# Side-chain changes in a minibinder against an ArsR-type protein

The target is an HTH arsR-type domain-containing protein from the DPANN group.

Target sequence: MFRKILIVKKEKPRLERDEELQWISNSLGLFNSDRDKERSCYRVFVELVDKKTPLRSDDIAEHSRLSRGTVVFHLNKLMESGLVINVDNKYKLREKRISTIIKKMRKDISQHLKEIEEIAKDFESKL

Starting binder sequence: SELERALRFAKREFNELDYLFDDMVRRQKGDDSEGRAAAYAVYLAKVGANLIAMELEEIIARQ

Predicted starting complex, target first:
């Protein structure tokens, strides 16, 4: 199957303060799953943003009113996405500030593109 | 329209990558650094598809 990726120039939206976390979370794909219409992944993420302290999965389940199994699944997704870490059986944001997490993601993407460019140049030199 | 077709494609890509990412998370066993790197790459691709879909929705809404 052929796939096209569209890259469009986008202006920064004007957001009221209350909407900023929702917009960031939507941009990170925490809302737009047909299989997560209750926004369970977002609700787990928000607990870690709001509480500022490491939380156990049981604490998150109680606060979010989700089953522990659902919470653990979403915590694992947030860990694999690079947003959350586990330290001593408690979960917290990988970085104190969301902006720092985003900066690291930008660096990872840039580094990957740089590696592709280097491999492309090496391929071209062997023609 | 061409924009609405592009939006449906971007949403399909997001859903496929979301399913793949969830499956990779479910199959995670212990500390698998290669599996973790692969999951992260799929997650970044998923974010990209989502950002494209969000932009297309905004463009269509302005019509």
């Amino acid at each position: 199957m052929f796939r096209k990726i569209l890259i469009v120039k986008k202006e920064k939206p004007r957001l009221e303060r209350d909407e900023e976390l929702q917009w960031i979370s939507n941009s990170l794909g925490l809302f737009n799953s047909d299989r997560d219409k209750e926004r369970s992944c977002y609700r787990v993420f928000v607990e870690l943003v709001d509480k500022k302290t490491p939380l156990r999965s049981d604490d998150i389940a109680e606060h979010s009113r989700l089953s522990r199994g659902t919470v653990v699944f979403h915590l694992n997704k947030l860990m694999e996405s690079g947003l959350v870490i586990n330290v001593d059986n408690k979960y917290k944001l990988r970085e104190k500030r969301i902006s720092t997490i985003i900066k690291k993601m930008r660096k990872d993407i840039s580094q990957h593109l740089k590696e592709i460019e280097e491999i492309a140049k090496d391929f071209e030199s062997k023609l | 329209s061409e924009l609405e077709r592009a939006l449906r494609f971007a949403k399909r890509e997001f859903n496929e990558l979301d399913y793949l990412f969830d499956d990779m998370v479910r199959r995670q066993k212990g500390d698998d650094s290669e599996g973790r790197a692969a999951a992260y790459a799929v997650y970044l691709a998923k974010v990209g598809a989502n950002l494209i879909a969000m932009e297309l929705e905004e463009i269509i809404a302005r019509q």

All structures and outcomes here are computed, so each shift in binding is a prediction rather than a measurement.

## E13D/R26M/A39E/Y40F

The starting binder serves as the reference. Its Tyr40 lies against the target's Ser81 and hydrogen-bonds to Asp108. Binder Arg26 touches target Phe73, Ala39 grazes target Glu80, and Glu13 has no steady partner.

Predicted binding is far weaker, with no reliable bound structure. Phenylalanine cannot hydrogen-bond to Asp108, and the new Glu39 may repel Glu80.

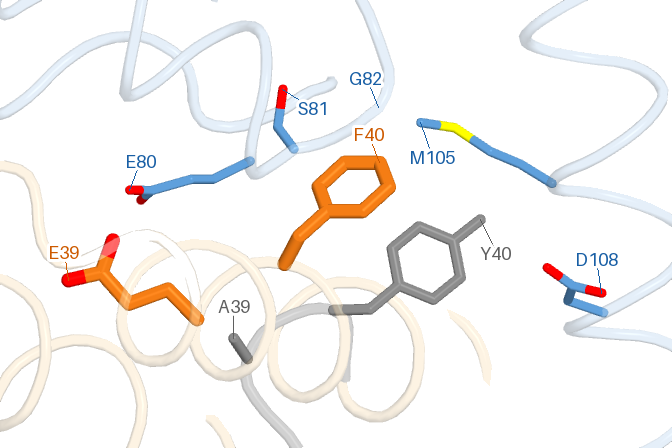
Y40F and A39E near target Glu80, Ser81 and Asp108, with old side chains gray, new ones orange and target residues blue. These views use one predicted model apiece and draw its polar contacts as dashes; a bond that most other predictions lack is treated as absent in the text.

## F14V/F21V/M54L

Binder Phe14 rests on target Asn32, Phe21 on target Lys77 and Glu80, and Met54 on target Ser27. With these changes, predicted binding drops sharply. Valine probably cannot cover the surface that either ring does.

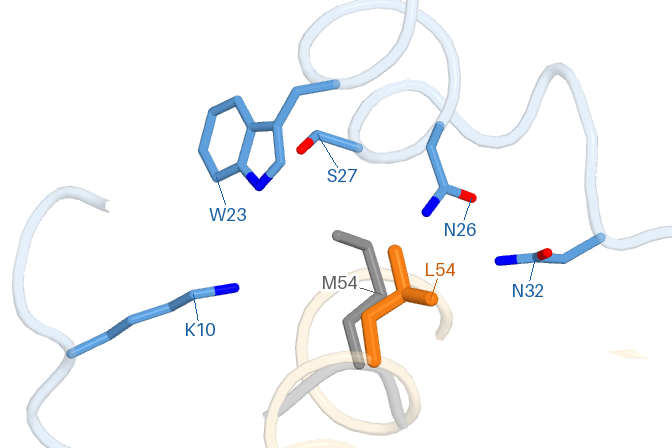
M54L overlaid on the reference pose near target Asn26 and Ser27.

## Y19E/Y40F/Y43F

Binder Tyr19 leans on target Arg35, while Tyr40 and Tyr43 hydrogen-bond to target Asp108 and the Leu28 backbone, respectively. The design is predicted to bind much more weakly. Losing both bonds and the ring at 19 together may be too costly.

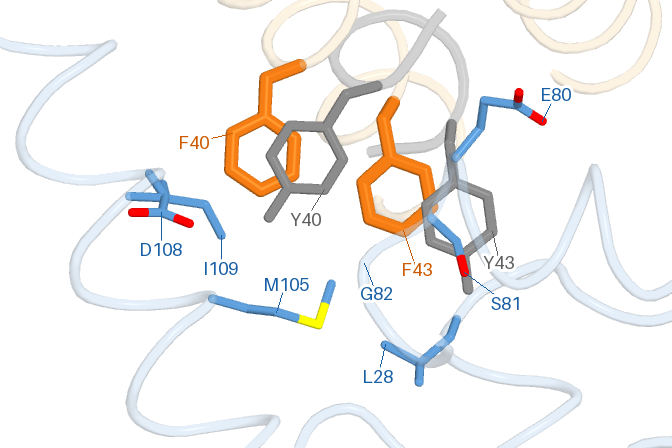
Y40F and Y43F near target Leu28, Ser81 and Asp108.

## Y40R/Y43F/R62N

The same Tyr40 and Tyr43, which both touch target Ser81, change alongside Arg62, which has no lasting contact. Predicted binding is stronger, and this design becomes the reference.

Binder Arg40 forms a salt bridge with target Asp108, and Phe43 sits against target Ser81 and Met105. A charge pair beside a nonpolar contact plausibly suits this patch, although no single change can be credited. The hydroxyl at 43 appears dispensable here.

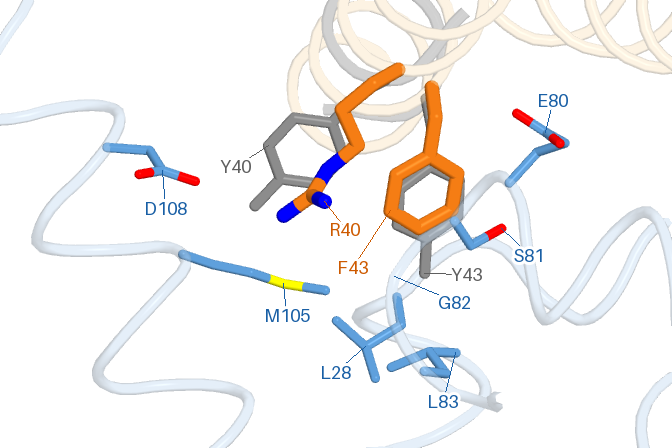
Y40R and Y43F beside target Ser81, Met105 and Asp108.

## D18E/F21D/D22G/E55A

Binder Asp18 and Asp22 both pair with target Arg35, and Asp22 also with Lys77. Phe21 covers target Lys77 and Glu80, while Glu55 now lacks a steady contact.

Much weaker binding is predicted. Glycine removes two salt bridges and may loosen the helix, and Asp21 would bring negative charge toward Glu80.

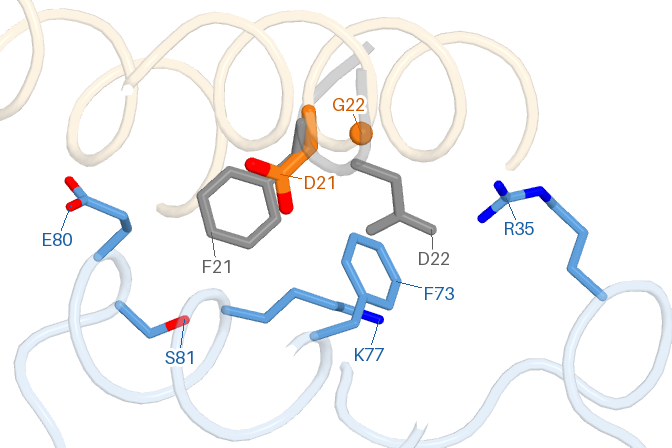
F21D and D22G overlaid on the reference pose near target Arg35, Lys77 and Glu80.

## D22F/V25H/K46Y/L51E

Besides the salt-bridging Asp22, this design replaces Val25, nestled among target Phe73, Asn76, Lys77 and Glu80. It also replaces Lys46, bonded to the target's Gly29 backbone, and Leu51, which touches target Ser27.

Predicted binding falls steeply. Larger rings at 22 and 25 may crowd the target helix, and neither supplies the lost negative charge.

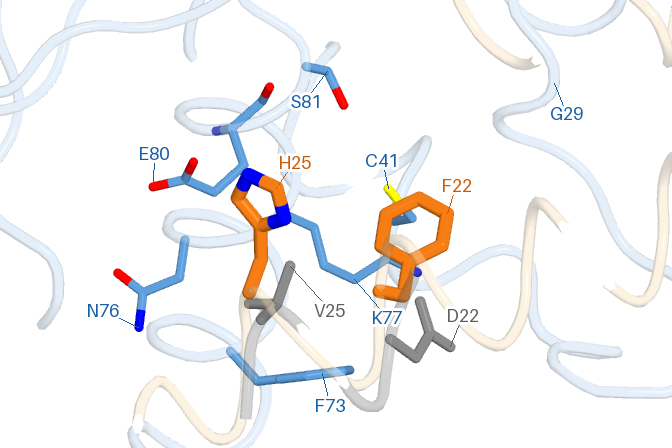
V25H and D22F overlaid on the reference pose near target Phe73, Asn76 and Lys77.

## F43R/L51I/I59V

Binder Phe43 contacts target Ser81 and Met105, Leu51 meets target Ser27, and Ile59 has no regular partner. The result is far weaker predicted binding. The two aliphatic changes are mild, so a charge beside Met105 is the likelier cause.

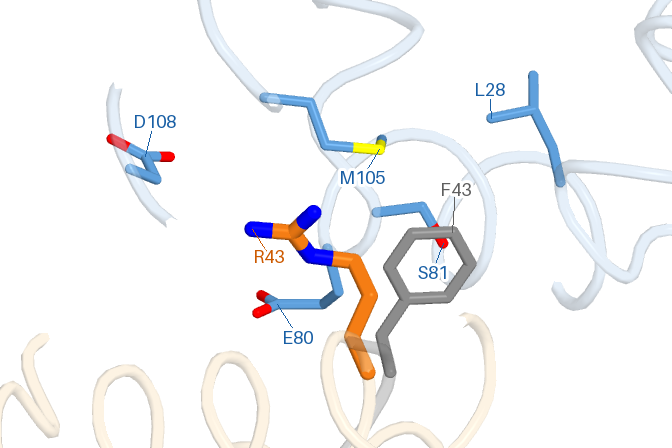
F43R near target Leu28, Ser81 and Met105.

## F21N/Q28M/R36K/I59Q

Binder Phe21, Gln28 and, marginally, Arg36 all meet target Glu80, whereas Ile59 makes no steady contact. Binding is predicted to be much weaker. Asparagine may be too small and polar to replace a ring lying along target Lys77 and Glu80.

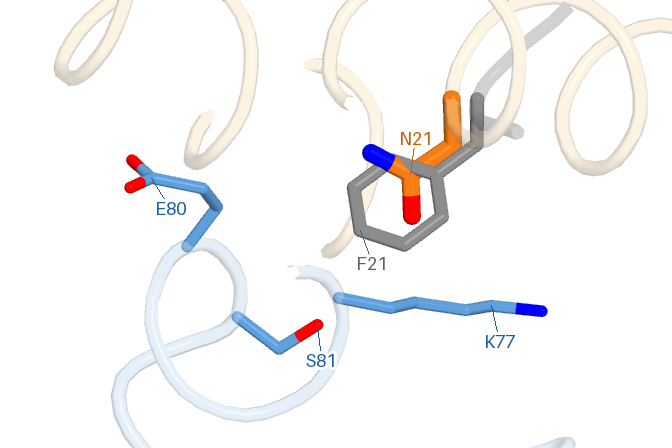
F21N near target Lys77, Glu80 and Ser81.

## N15S/R40E/E58M

Binder Asn15 hydrogen-bonds to target Asn32 and Asp34, Arg40 pairs with target Asp108, and Glu58 has no stable partner. Predicted binding weakens greatly. Reversing the charge at 40 probably turns attraction into repulsion, and serine may fall short of Asn15's partners.

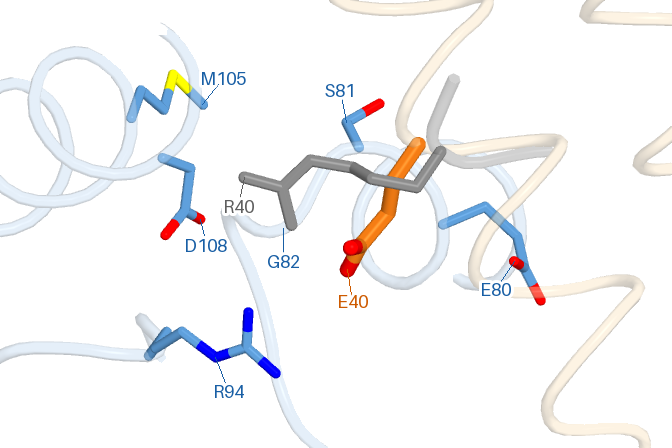
R40E near target Glu80, Arg94 and Asp108.

## F14M/D18L/V25I

Binder Phe14 lies on target Gly29 and Asn32, Asp18 bonds to target Asn32 and Arg35, and Val25 sits against the helix bearing target Phe73. This combination gives much weaker predicted binding. Leucine resembles aspartate in shape but can make neither of its polar bonds, which may explain the loss.

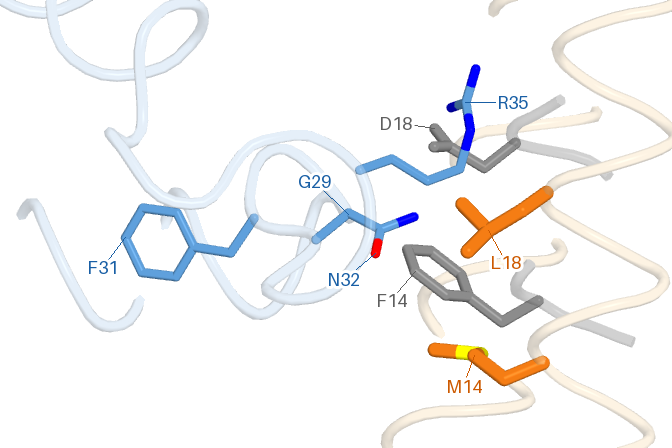
F14M and D18L overlaid on the reference pose near target Gly29, Asn32 and Arg35.

## Y19R/R40F/F43Q/N62R

Binder Tyr19 touches target Arg35, Arg40 pairs with target Asp108, Phe43 meets target Met105, and Asn62 has no steady contact. Predicted binding is far weaker. The changes at 40 and 43 plausibly mismatch the surface, offering a nonpolar ring to an acid and an amide to methionine.

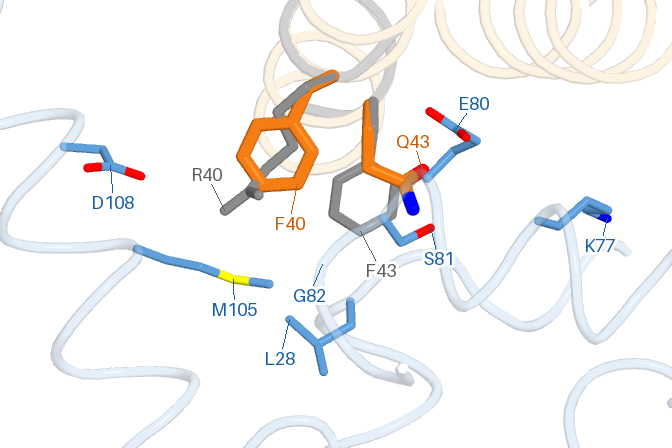
R40F and F43Q overlaid on the reference pose near target Ser81, Met105 and Asp108.

## Y19K/N50E/M54L/E58Y

Binder Asn50 hydrogen-bonds to the backbone of target Asn26. Tyr19 and Met54 rest on target Arg35 and Ser27, respectively, and Glu58 lacks a partner.

The prediction is for much weaker binding. Unlike asparagine, charged glutamate cannot donate a hydrogen bond to a backbone carbonyl, which is one possible cause.

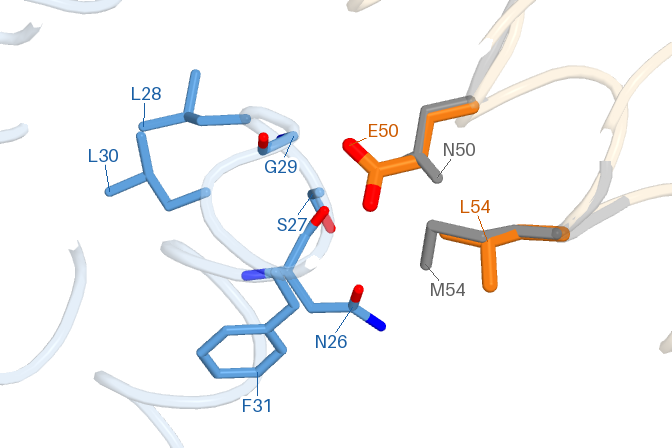
N50E and M54L overlaid on the reference pose near target Asn26 and Ser27.

## Y19E/R40F/F43Q

This design again replaces Arg40 and Phe43, the partners of target Asp108 and Met105, now with glutamate for the Tyr19 beside target Arg35. Predicted binding is again far weaker. Since the loss occurs with either charge at 19, the shared pair of changes is the probable source.

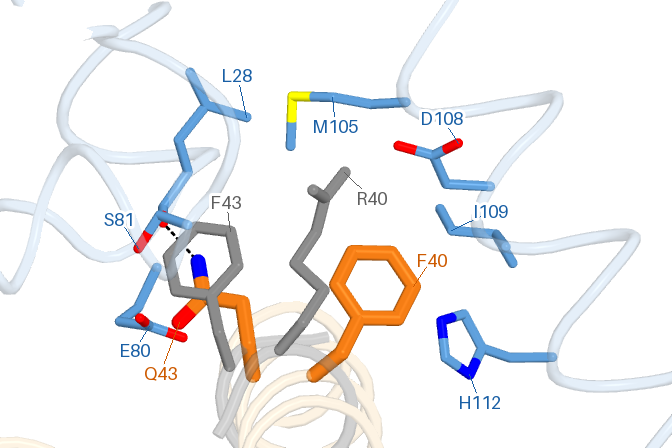
R40F and F43Q near target Leu28, Met105 and Asp108.

## F21L/A39S/R40Y

Binder Phe21 spans target Lys77 and Glu80, Ala39 skims Glu80, and Arg40, paired with target Asp108, reverts to tyrosine. Predicted binding declines sharply. The starting design docks with Tyr40, so the lost salt bridge may be only part of the cause, compounded by the missing ring at 21.

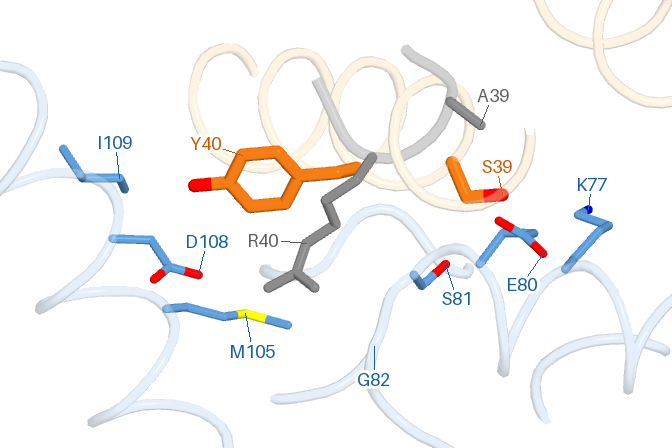
R40Y and A39S overlaid on the reference pose near target Glu80, Ser81 and Asp108.

## D22N/R26Y/E55Y

Binder Asp22 bridges target Arg35 and Lys77. Arg26 touches target Phe73 close to the like-charged Arg35, and Glu55 has no steady partner.

Much weaker predicted binding follows. Any relief of repulsion at 26 seems to be outweighed, perhaps by neutralizing position 22.

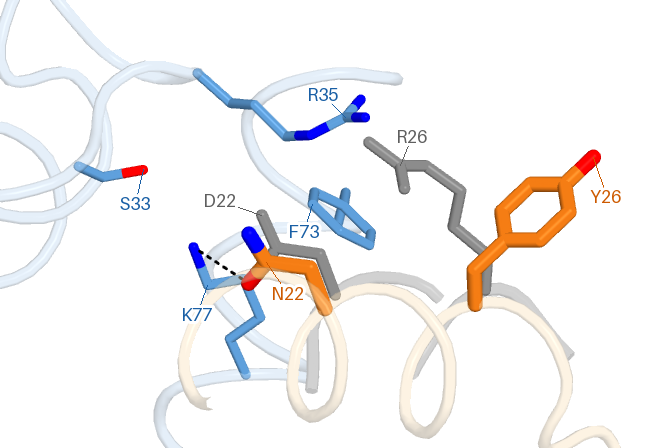
D22N and R26Y near target Arg35, Phe73 and Lys77.

## F9Y/F14Y/L44Y/G48A

Binder Phe14 rests on target Gly29 and Asn32, while Phe9, Leu44 and Gly48 have no steady contacts in the reference. The design is predicted to bind more strongly and takes over as the reference.

Binder Tyr44 reaches target Met105, Asp108 and Ile109 and hydrogen-bonds to Asp108, a plausible fit of ring and hydroxyl to a mixed surface. Tyr14 adds bonds to the target backbone at Gly29 and Asn32, though binder Asn15 loses its hydrogen bonds. Tyr9 and Ala48 gain no contacts, but alanine may steady the helix. The individual contributions remain unresolved.

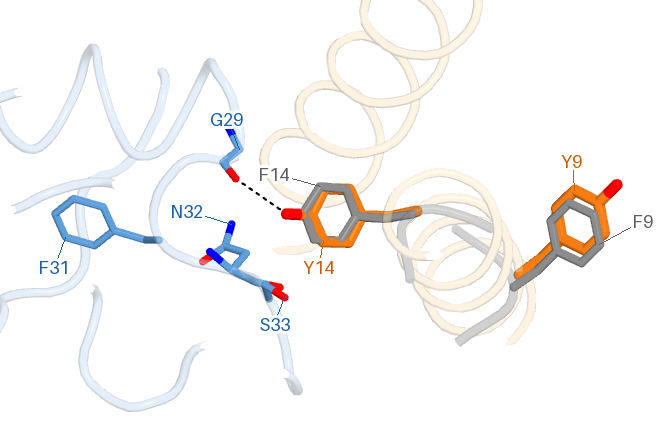
F14Y and F9Y, shown with target Gly29, Asn32 and Ser33.

## A10Y/Y14F/Y19R

Binder Ala10 has no steady partner, Tyr14 bonds to the target backbone at Gly29 and Asn32, and Tyr19 lies on target Arg35. Stronger binding is predicted, making this the new reference.

Phe14 keeps the ring contacts, and binder Asn15 regains its bonds to target Asn32 and Asp34. Tyr10 makes no lasting contact, and Arg19 lies against Arg35 despite their like charges. With bonds both gained and lost, the contacts do not clearly explain the improvement.

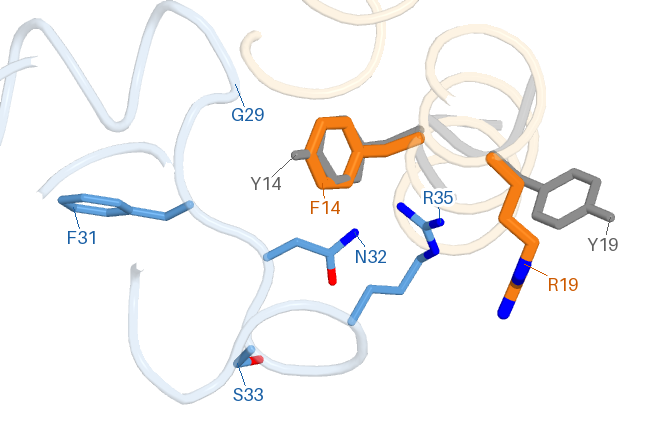
Y14F and Y19R beside target Gly29, Asn32 and Arg35.

## F14L/Q28M/L51E

Binder Phe14 covers target Gly29 and Asn32, Gln28 hydrogen-bonds to target Glu80, and Leu51 touches target Ser27. Predicted binding becomes far weaker. Losing the ring, losing the amide and placing a charge at a packing contact could each contribute.

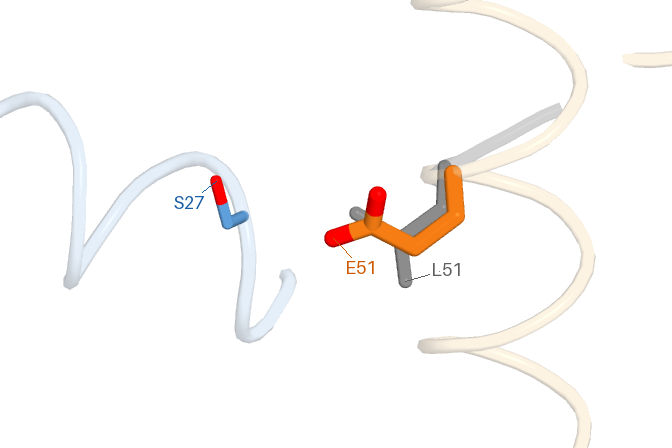
L51E overlaid on the reference pose beside target Ser27.

## F14V/D22N/M54G

The changes fall on Phe14, over target Gly29 and Asn32, on Asp22, between target Arg35 and Lys77, and on Met54, against target Asn26 and Ser27. Binding is predicted to weaken greatly. Two packing side chains shrink and a paired charge disappears, probably undermining several sites at once.

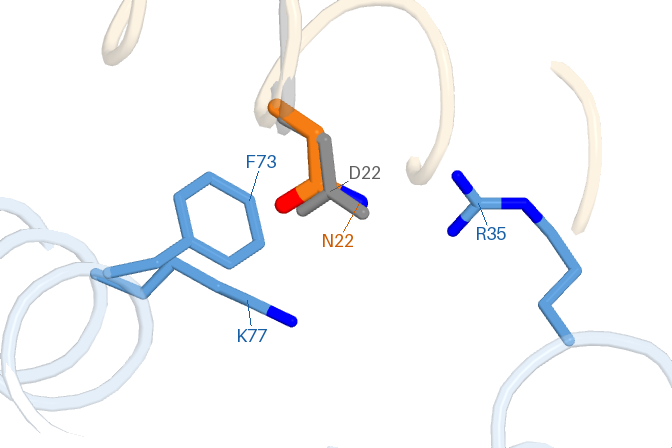
D22N overlaid on the reference pose near target Arg35, Phe73 and Lys77.

## The resulting binder

The best design is the one produced by A10Y/Y14F/Y19R, and it differs from the start by F9Y/A10Y/Y19R/Y40R/Y43F/L44Y/G48A/R62N. Its predicted binding is far stronger than the starting binder's, and its interface is modelled with confidence.

Final binder sequence: SELERALRYYKREFNELDRLFDDMVRRQKGDDSEGRAAARAVFYAKVAANLIAMELEEIIANQ

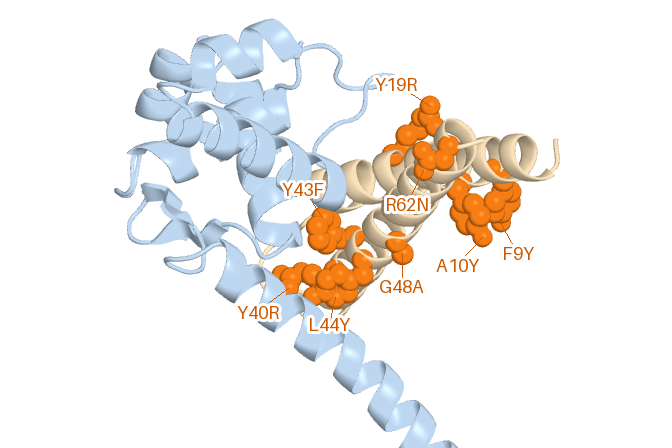
The whole final complex, with the target pale blue, the binder pale orange and side chains that differ from the start as orange spheres.

## What the predictions favor

None of the designs with weaker predicted binding yields a trustworthy complex, and every design combines several changes, so these preferences are inferences.

On the binder's first helix, the predictions favor aspartates at 18 and 22, facing target Arg35 and, for Asp22, Lys77. They also favor an aromatic ring at 14 over target Gly29 and Asn32, with Asn15 bonding nearby. Phe21 and a compact Val25 cover the target surface from Phe73 to Glu80.

On the second helix, Phe43 and Tyr44 meet target Met105, with the tyrosine also bonding to Asp108. Arginine is favored at 40, although in the final model it bonds to the target's Glu80 backbone instead of Asp108. Asn50 supplies an amide to the target backbone at Asn26 and Ser27, alongside nonpolar Leu51 and Met54.

The predictions argue against replacing either aspartate, removing the rings at 14 or 21, placing glutamate or phenylalanine at 40, putting a polar side chain at 43, and introducing acids at 50 or 51.